Researcher: The surface in question, on a bacterial DUF4332 domain-containing protein, runs from a cluster of arginines, across a short polar loop, to a leucine-rich helical patch. The binder covering it is a nanobody.

The target sequence: MSGGDQGHPREWNDLPQSFRQERIDLEKAGIRCWEALRDLDDLQLSRLVRGGRSSPRNLNRLRGIATLVCELDLAPQDAALLMHAGIASRRALADCTPEQLVRQTGRLQRSLGIARPGSVDLPMAKAWIQQARQLRN

The starting nanobody: DVQLQESGGGLVQAGGSLRLSCAASGSISAFNEVGWWRQAPGKEREFVARIDDEGDTELADSVKGRFTISIDSAENTLALQMNRLKPEDTAVYYCFADLVGDYWGQGTQVTVSS

The two are predicted to dock like this:
């Protein structure tokens, strides 16, 4: 048995301010890492909503981000970009073409008015899609 | 980077009103949340008001009943209507927006005199 958390859960450092209430409620419930957030079931989600100020929509968004972080080893901001662009699962990512992914993420970034985004380019899109497809094996 | 530009700050007598506006380089409604924070001299930046992409709002207890937050979709601006201003409301007011990260304006000074 590894004594170090060399399977150690990854704790989040910062979440965007829009998840402020969710962060408070999750931490109060002892949920502090991406893996625990990915594994949040619907009963736990309902308890957080009823017992705090969390919204079901935001908790679902966080769970989607956590799933992408954990399954694809994505940086949280990349996982958030994908989730908000409408690519909220490994399967959805695996089904994209690189051109579709660049277009969808670019559309989101343009609607936000980002002048010089850390853009998802074709090589990056290909790498992410390939990674998502490999995990199906 | 998102560009946010505040306007409408200034000097006002206690009991008066001000309306702050924030223009964004992109669509205000594309963000998960937009809002206002403020920082008084010698204090930490503090939450004032927010409105999310479903139209739900939250205001800090210290401003409830006096401030109103709104989005003007036609003008693509976020607004903060501030009524019954008190000297304690004196601060630099910051527009913020977020989705994949937090974006902040440069701030606009509001000074409420006795």
């Amino acid at each position: 048995m590894s004594g170090g958390d060399q399977g150690h859960p990854r704790e989040w450092n910062d979440l965007p301010q829009s998840f402020r209430q969710e962060r408070i409620d999750l931490e109060k419930a002892g949920i502090r890492c991406w893996e625990a957030l990915r594994d949040l079931d619907d009963l736990q989600l309902s308890r957080l909503v009823r017992g705090g100020r969390s919204s079901p929509r935001n908790l679902n968004r966080l769970r989607g981000i956590a799933t992408l972080v954990c399954e694809l080893d994505l940086a949280p901001q990349d996982a958030a970009l994908l989730m908000h662009a409408g690519i909220a699962s490994r399967r959805a990512l695996a089904d994209c073409t690189p051109e579709q992914l660049v277009r969808q993420t670019g559309r989101l970034q343009r609607s936000l008015g980002i002048a010089r985004p850390g853009s998802v380019d074709l090589p990056m899109a290909k790498a992410w899609i390939q990674q998502a497809r490999q995990l199906r094996n | 980077d998102v560009q946010l530009q505040e306007s409408g700050g200034g000097l006002v007598q206690a009991g008066g009103s001000l309306r702050l506006s924030c223009a964004a380089s992109g669509s205000i409604s594309a963000f998960n949340e937009v809002g206002w924070w403020r920082q008084a001299p010698g204090k930490e930046r503090e939450f004032v008001a927010r409105i999310d992409d479903e139209g739900d709002t939250e205001l800090a207890d210290s401003v409830k009943g006096r401030f109103t937050i709104s989005i003007d979709s036609a003008e693509n601006t976020l607004a903060l209507q501030m009524n019954r201003l008190k000297p304690e409301d004196t601060a630099v007011y910051y527009c913020f927006a977020d989705l994949v990260g937090d974006y902040w304006g440069q701030g606009t000074q509001v000074t409420v005199s006795s």

How do they meet?

Modeller: Numbering each chain sequentially, without an antibody scheme, the binder's acidic E33, D53, E54 and E58 face the target's arginines. In its CDR3 loop, D98 and D102 meet the target's P16 to S18 loop, while L99 and V100 rest on the leucine-rich patch. All structures and binding outcomes here are computed estimates, and none has been measured.

Researcher: What does D98I do in the first round?

Modeller: Predicted affinity is much lower. D98 hydrogen-bonds to the side chain and backbone of the target's S18, which isoleucine's side chain cannot do. That loss may be the cause, though the variant cannot be placed reliably on the target.

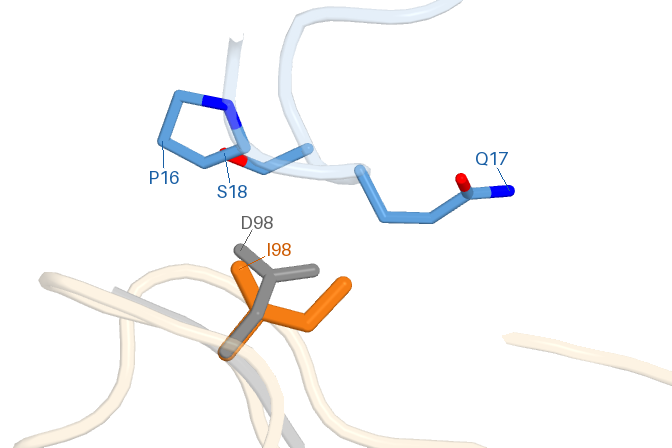
D98I is shown with the old side chain in gray, the new one in orange, and target residues P16, Q17 and S18 in blue. Dashes in these pictures mark polar contacts in a single prediction; only those that persist from model to model count as bonds in the text.

Researcher: Back on the starting design, what about A30D with V100L?

Modeller: Predicted affinity is about the same, so neither is kept. In CDR1, D30 hydrogen-bonds to the target's S111, which alanine simply rests against. L100 retains valine's contacts with the target's A80 and L81 and also reaches L112. Extra contacts evidently need not bring a gain.

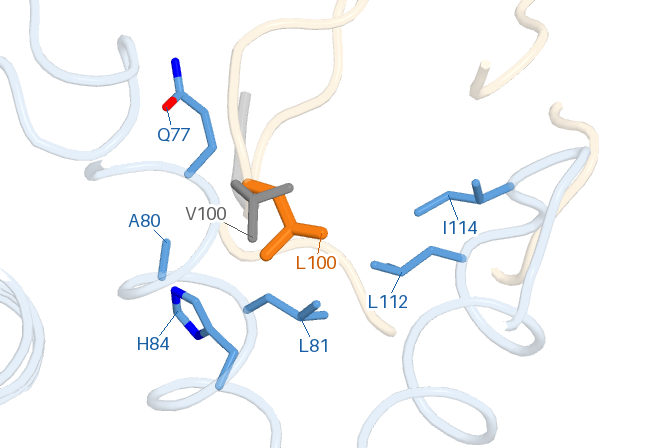
V100L is shown among target residues including A80, L81 and L112.

Researcher: And D98S?

Modeller: The modelled interaction gets much stronger, making this the best design so far. Serine preserves the hydrogen bonds to the target's S18 while giving up contact with P16, and the binder's N32 gains a bond to the target's N58. A small hydroxyl probably satisfies this loop without the cost of burying a charge.

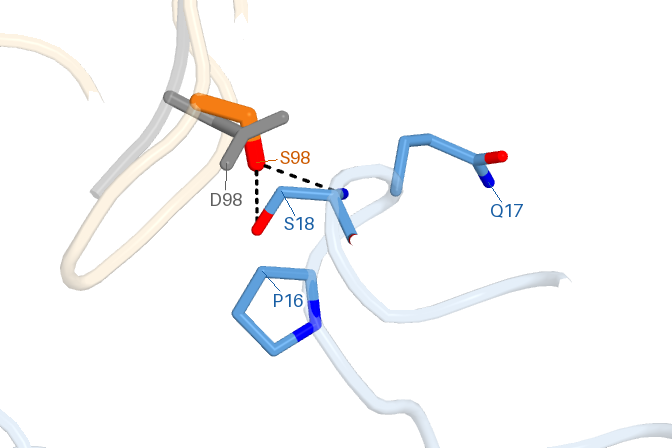
D98S is shown beside the target's P16, Q17 and S18.

Researcher: With S98 in place, how do G26N and N32S fare?

Modeller: They make a much poorer predicted binder. N32 hydrogen-bonds to the target's S18, N58 and R61, whereas the shorter serine only grazes R61 and H84. N26 engages the target's S111 and L112 more closely than glycine, but the binder's neighbouring S25, S27 and A30 lose their contacts. Either swap could be responsible.

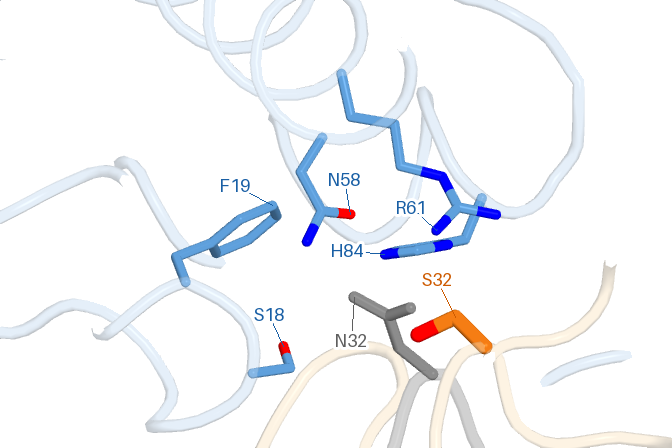
N32S is shown with the target's S18, F19, N58, R61 and H84.

Researcher: What comes of D53Y with L99W?

Modeller: By the model, this version is far less likely to bind, and its position is too uncertain to read contacts from. Tyrosine cannot replace D53's salt bridges to the target's R57 and R61. Tryptophan may also be too bulky where L99 nestles against the target's H84, L108 and L112.

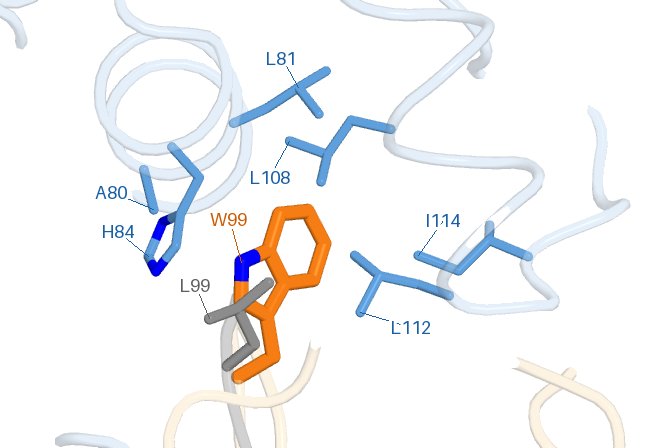
L99W is shown among target residues including H84, L108 and L112.

Researcher: What about L99I?

Modeller: Predicted affinity is higher, and the swap is carried forward. Isoleucine stays against the target's H84 and L112 but leaves L108, while the binder's S98 gains a hydrogen bond to the backbone of the target's Q17. Branching nearer the backbone may seat CDR3 better at the same side-chain size.

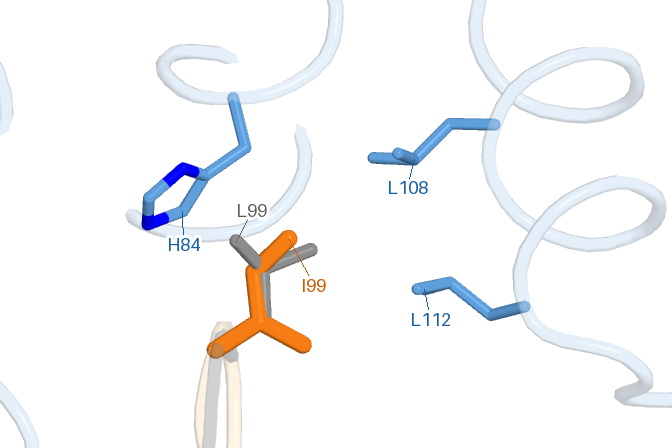
L99I is shown against the target's H84, L108 and L112.

Researcher: How does the round with E33I and V100P go?

Modeller: The modelled interaction gets much weaker. I33 still touches the target's S18 but lacks glutamate's salt bridge to R20. V100 lies against the target's Q77, A80 and L81, whereas proline retains only L81, and the binder's I99 slips off the target's L112. Lost charge pairing and lost packing may each contribute.

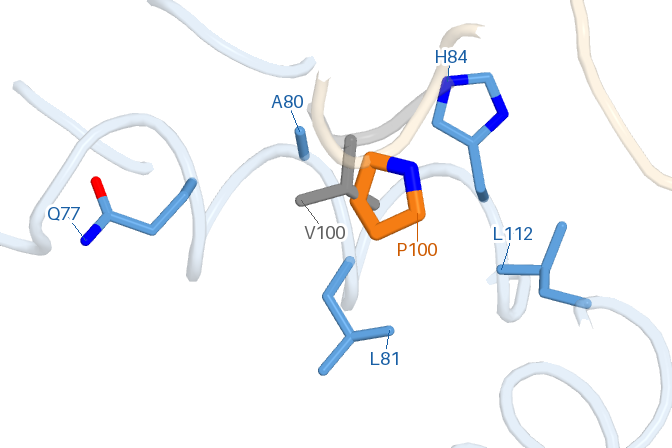
V100P is shown near target residues including Q77, A80 and L81.

Researcher: And R50S together with G101R?

Modeller: That is a better predicted binder, so both join the best design so far. In CDR2, R50 holds a positive charge close to the target's R20, while serine hydrogen-bonds to it instead. Position 101 only skims the target before and after, and the binder's N32 loses its bond to the target's R61. Relief of repulsion is the likelier explanation, although the swaps are not tested separately.

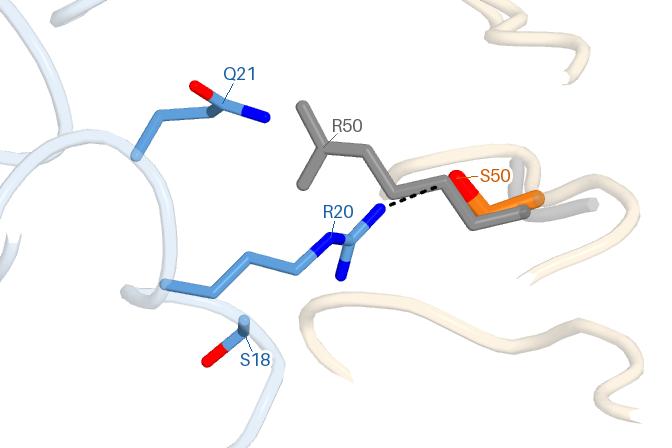
R50S is shown beside the target's S18, R20 and Q21.

Researcher: From there, what do S98I and Y103F do?

Modeller: Predicted affinity drops sharply, and no dependable arrangement of the complex emerges. Isoleucine removes the hydroxyl from a position that hydrogen-bonds to the target's Q17 and S18, while Y103 merely brushes the target's I114. The earlier D98I result points to position 98, without clearing Y103F.

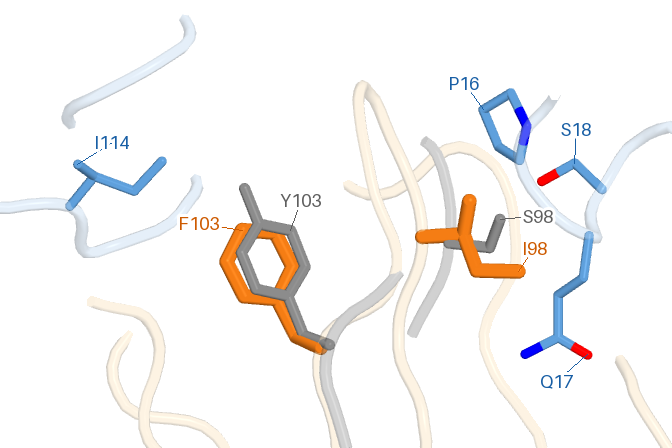
S98I and Y103F are shown with the target's P16, Q17, S18 and I114.

Researcher: What happens with S98D and I99L?

Modeller: Restoring these starting residues gives a much poorer predicted binder. D98 regains the target's P16 but loses Q17, L99 regains the target's L108, and the binder's V100 leaves the target's Q77. The binder's N32 picks up contacts with the target's S18 and R61, apparently too little to compensate.

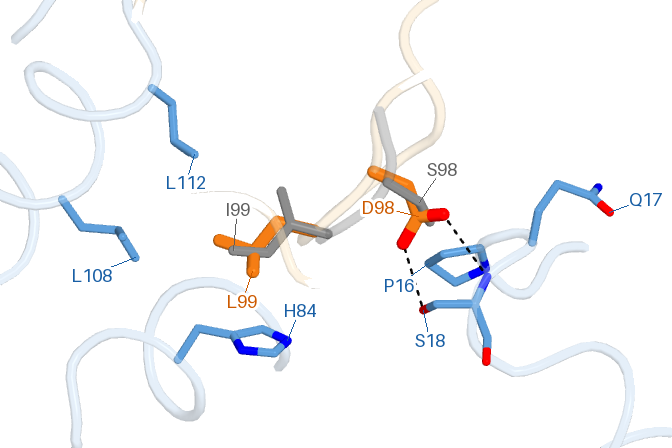
S98D and I99L are shown with target residues including P16, S18, H84 and L112.

Researcher: And S98D alone?

Modeller: The modelled interaction gets weaker. Aspartate still bonds to the target's S18 but gives up Q17, and the binder's E58 loses a hydrogen bond to the target's Q21. This supports a neutral residue at 98, and the milder loss suggests that I99L adds its own cost in the previous round.

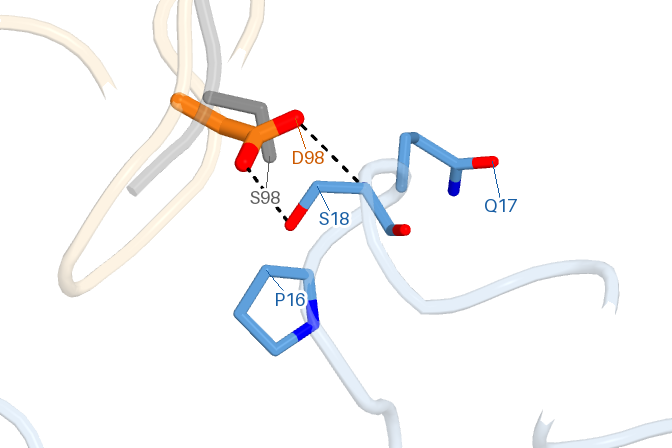
S98D is shown next to the target's P16, Q17 and S18.

Researcher: How about E33S with D53F?

Modeller: The design is less likely to bind, by the model. S33 still touches the target's S18, and F53 lies against the target's R57 and R61, but the salt bridges to R20, R57 and R61 disappear, as does the bond from the binder's S50 to R20. Packing seems an inadequate substitute for charge pairing here, though the swaps' separate effects are unknown.

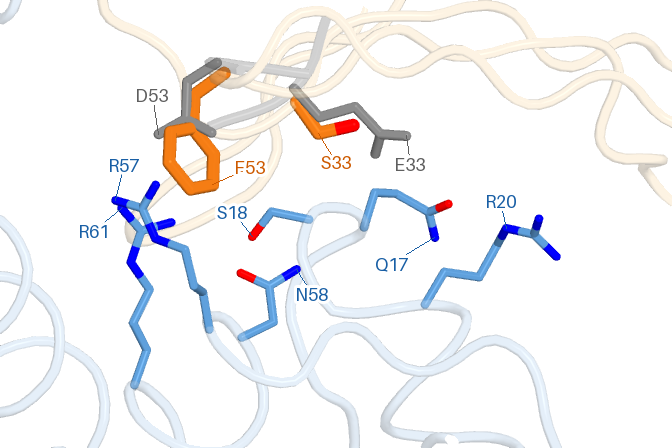
D53F and E33S are shown with target residues including S18, R20, R57 and R61.

Researcher: What does D102G do?

Modeller: Predicted affinity is far lower. D102 sits against the target's P16 and Q17 and hydrogen-bonds to the Q17 backbone. Glycine removes that side chain and may loosen CDR3, but there is no trustworthy structure of the complex to confirm it.

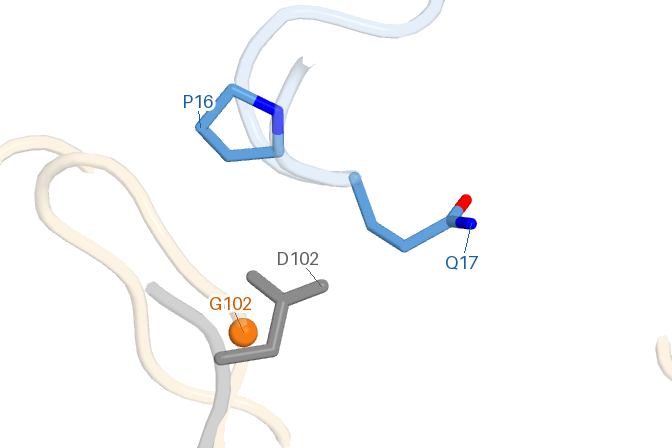
D102G is shown beside the target's P16 and Q17.

Researcher: And N32Q with F96S?

Modeller: By the model, this design is more likely to bind, and both swaps stay. At this stage N32 hydrogen-bonds to the target's H84. The longer glutamine bonds to the target's S18 and N58 and fits against F19, R61 and H84. Meanwhile, binder positions 96 and 98 lose contact with the target's Q17, and the binder's S25 loses its bond to the target's G113. Glutamine's reach plausibly outweighs those losses, but F96S could contribute too.

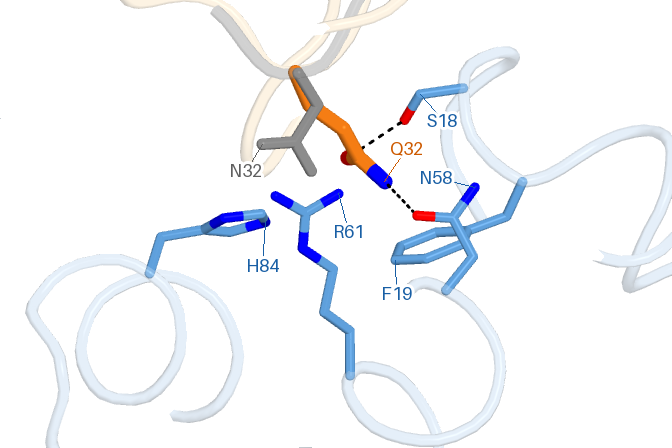
N32Q is shown among the target's S18, F19, N58, R61 and H84.

Researcher: On that background, what about F31L and E58N?

Modeller: The result is a poorer predicted binder. Leucine, like phenylalanine, touches the target's L112. E58 forms salt bridges with the target's R20 and R53 and a hydrogen bond with Q21, whereas neutral N58 makes no lasting contact, so it is the likelier cause.

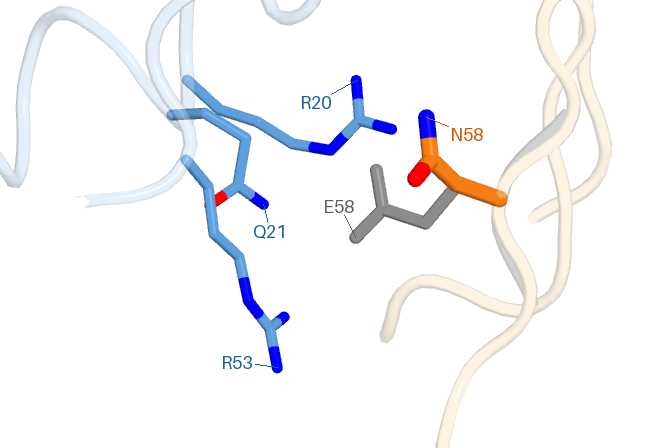
E58N is shown with the target's R20, Q21 and R53.

Researcher: How does D102I fare?

Modeller: The modelled interaction gets much weaker. Isoleucine loses aspartate's hold on the target's P16 and Q17. The binder's Q32, S50 and S98 also shed contacts, although its E33 gains a bond to the target's S18 backbone. Hydrophobic bulk apparently cannot stand in for this polar anchor.

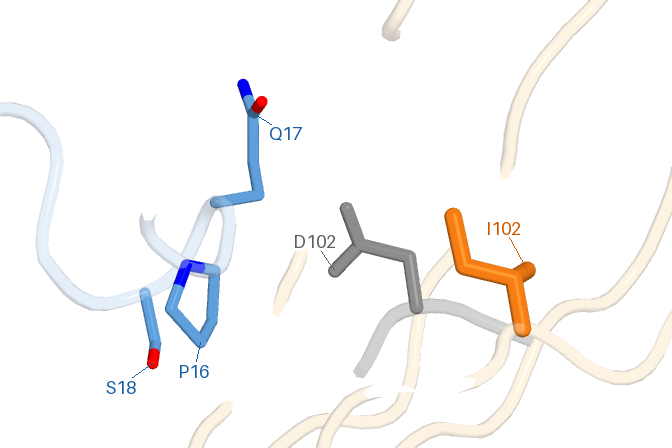
D102I is shown near the target's P16, Q17 and S18.

Researcher: And D102G, now with Q32 and S96 present?

Modeller: Predicted affinity is again much lower. Glycine scarcely reaches the target's P16 and Q17, the hydrogen bond to Q17 is gone, and the binder's Q32 no longer presses against the target's S18. Both replacements at 102 lack the carboxylate, which suggests that this group matters.

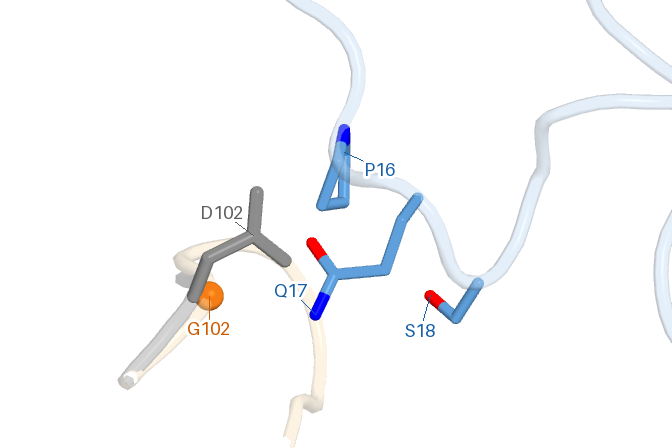
D102G is shown with the target's P16, Q17 and S18.

Researcher: Which design is best overall?

Modeller: The one carrying N32Q, R50S, F96S, D98S, L99I and G101R. It is a far better predicted binder than the start, with a confidently modelled interface.

Its sequence: DVQLQESGGGLVQAGGSLRLSCAASGSISAFQEVGWWRQAPGKEREFVASIDDEGDTELADSVKGRFTISIDSAENTLALQMNRLKPEDTAVYYCSASIVRDYWGQGTQVTVSS

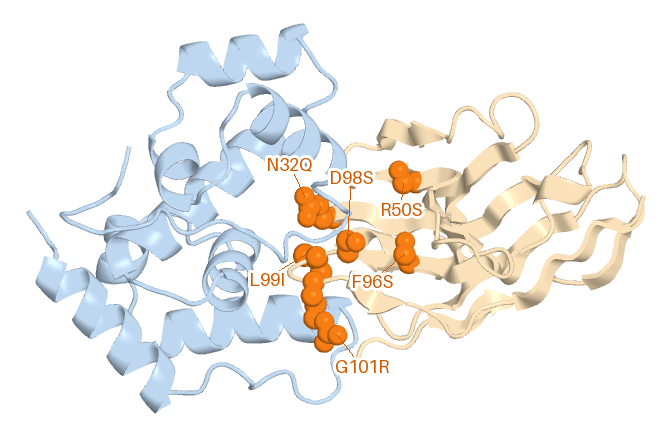
The whole final complex is shown with the target in pale blue, the binder in pale orange, and side chains that differ from the start as orange spheres.

Researcher: So what does this target want from a binder?

Modeller: At the target's P16 to S18 loop, the predictions favor a small, neutral hydrogen-bonding serine at binder position 98 and aspartate at 102. Against the leucine-rich patch, they favor isoleucine over leucine at 99. Those lessons rest on single swaps.

Paired swaps give more tentative guidance. The predictions favor acids at 33, 53 and 58 facing the arginines, serine rather than a positive charge at 50, glutamine's polar reach at 32, and valine or leucine at 100. They argue against isoleucine at 98 and glycine or isoleucine at 102, and, less certainly, against serine at 32, tryptophan at 99 and proline at 100.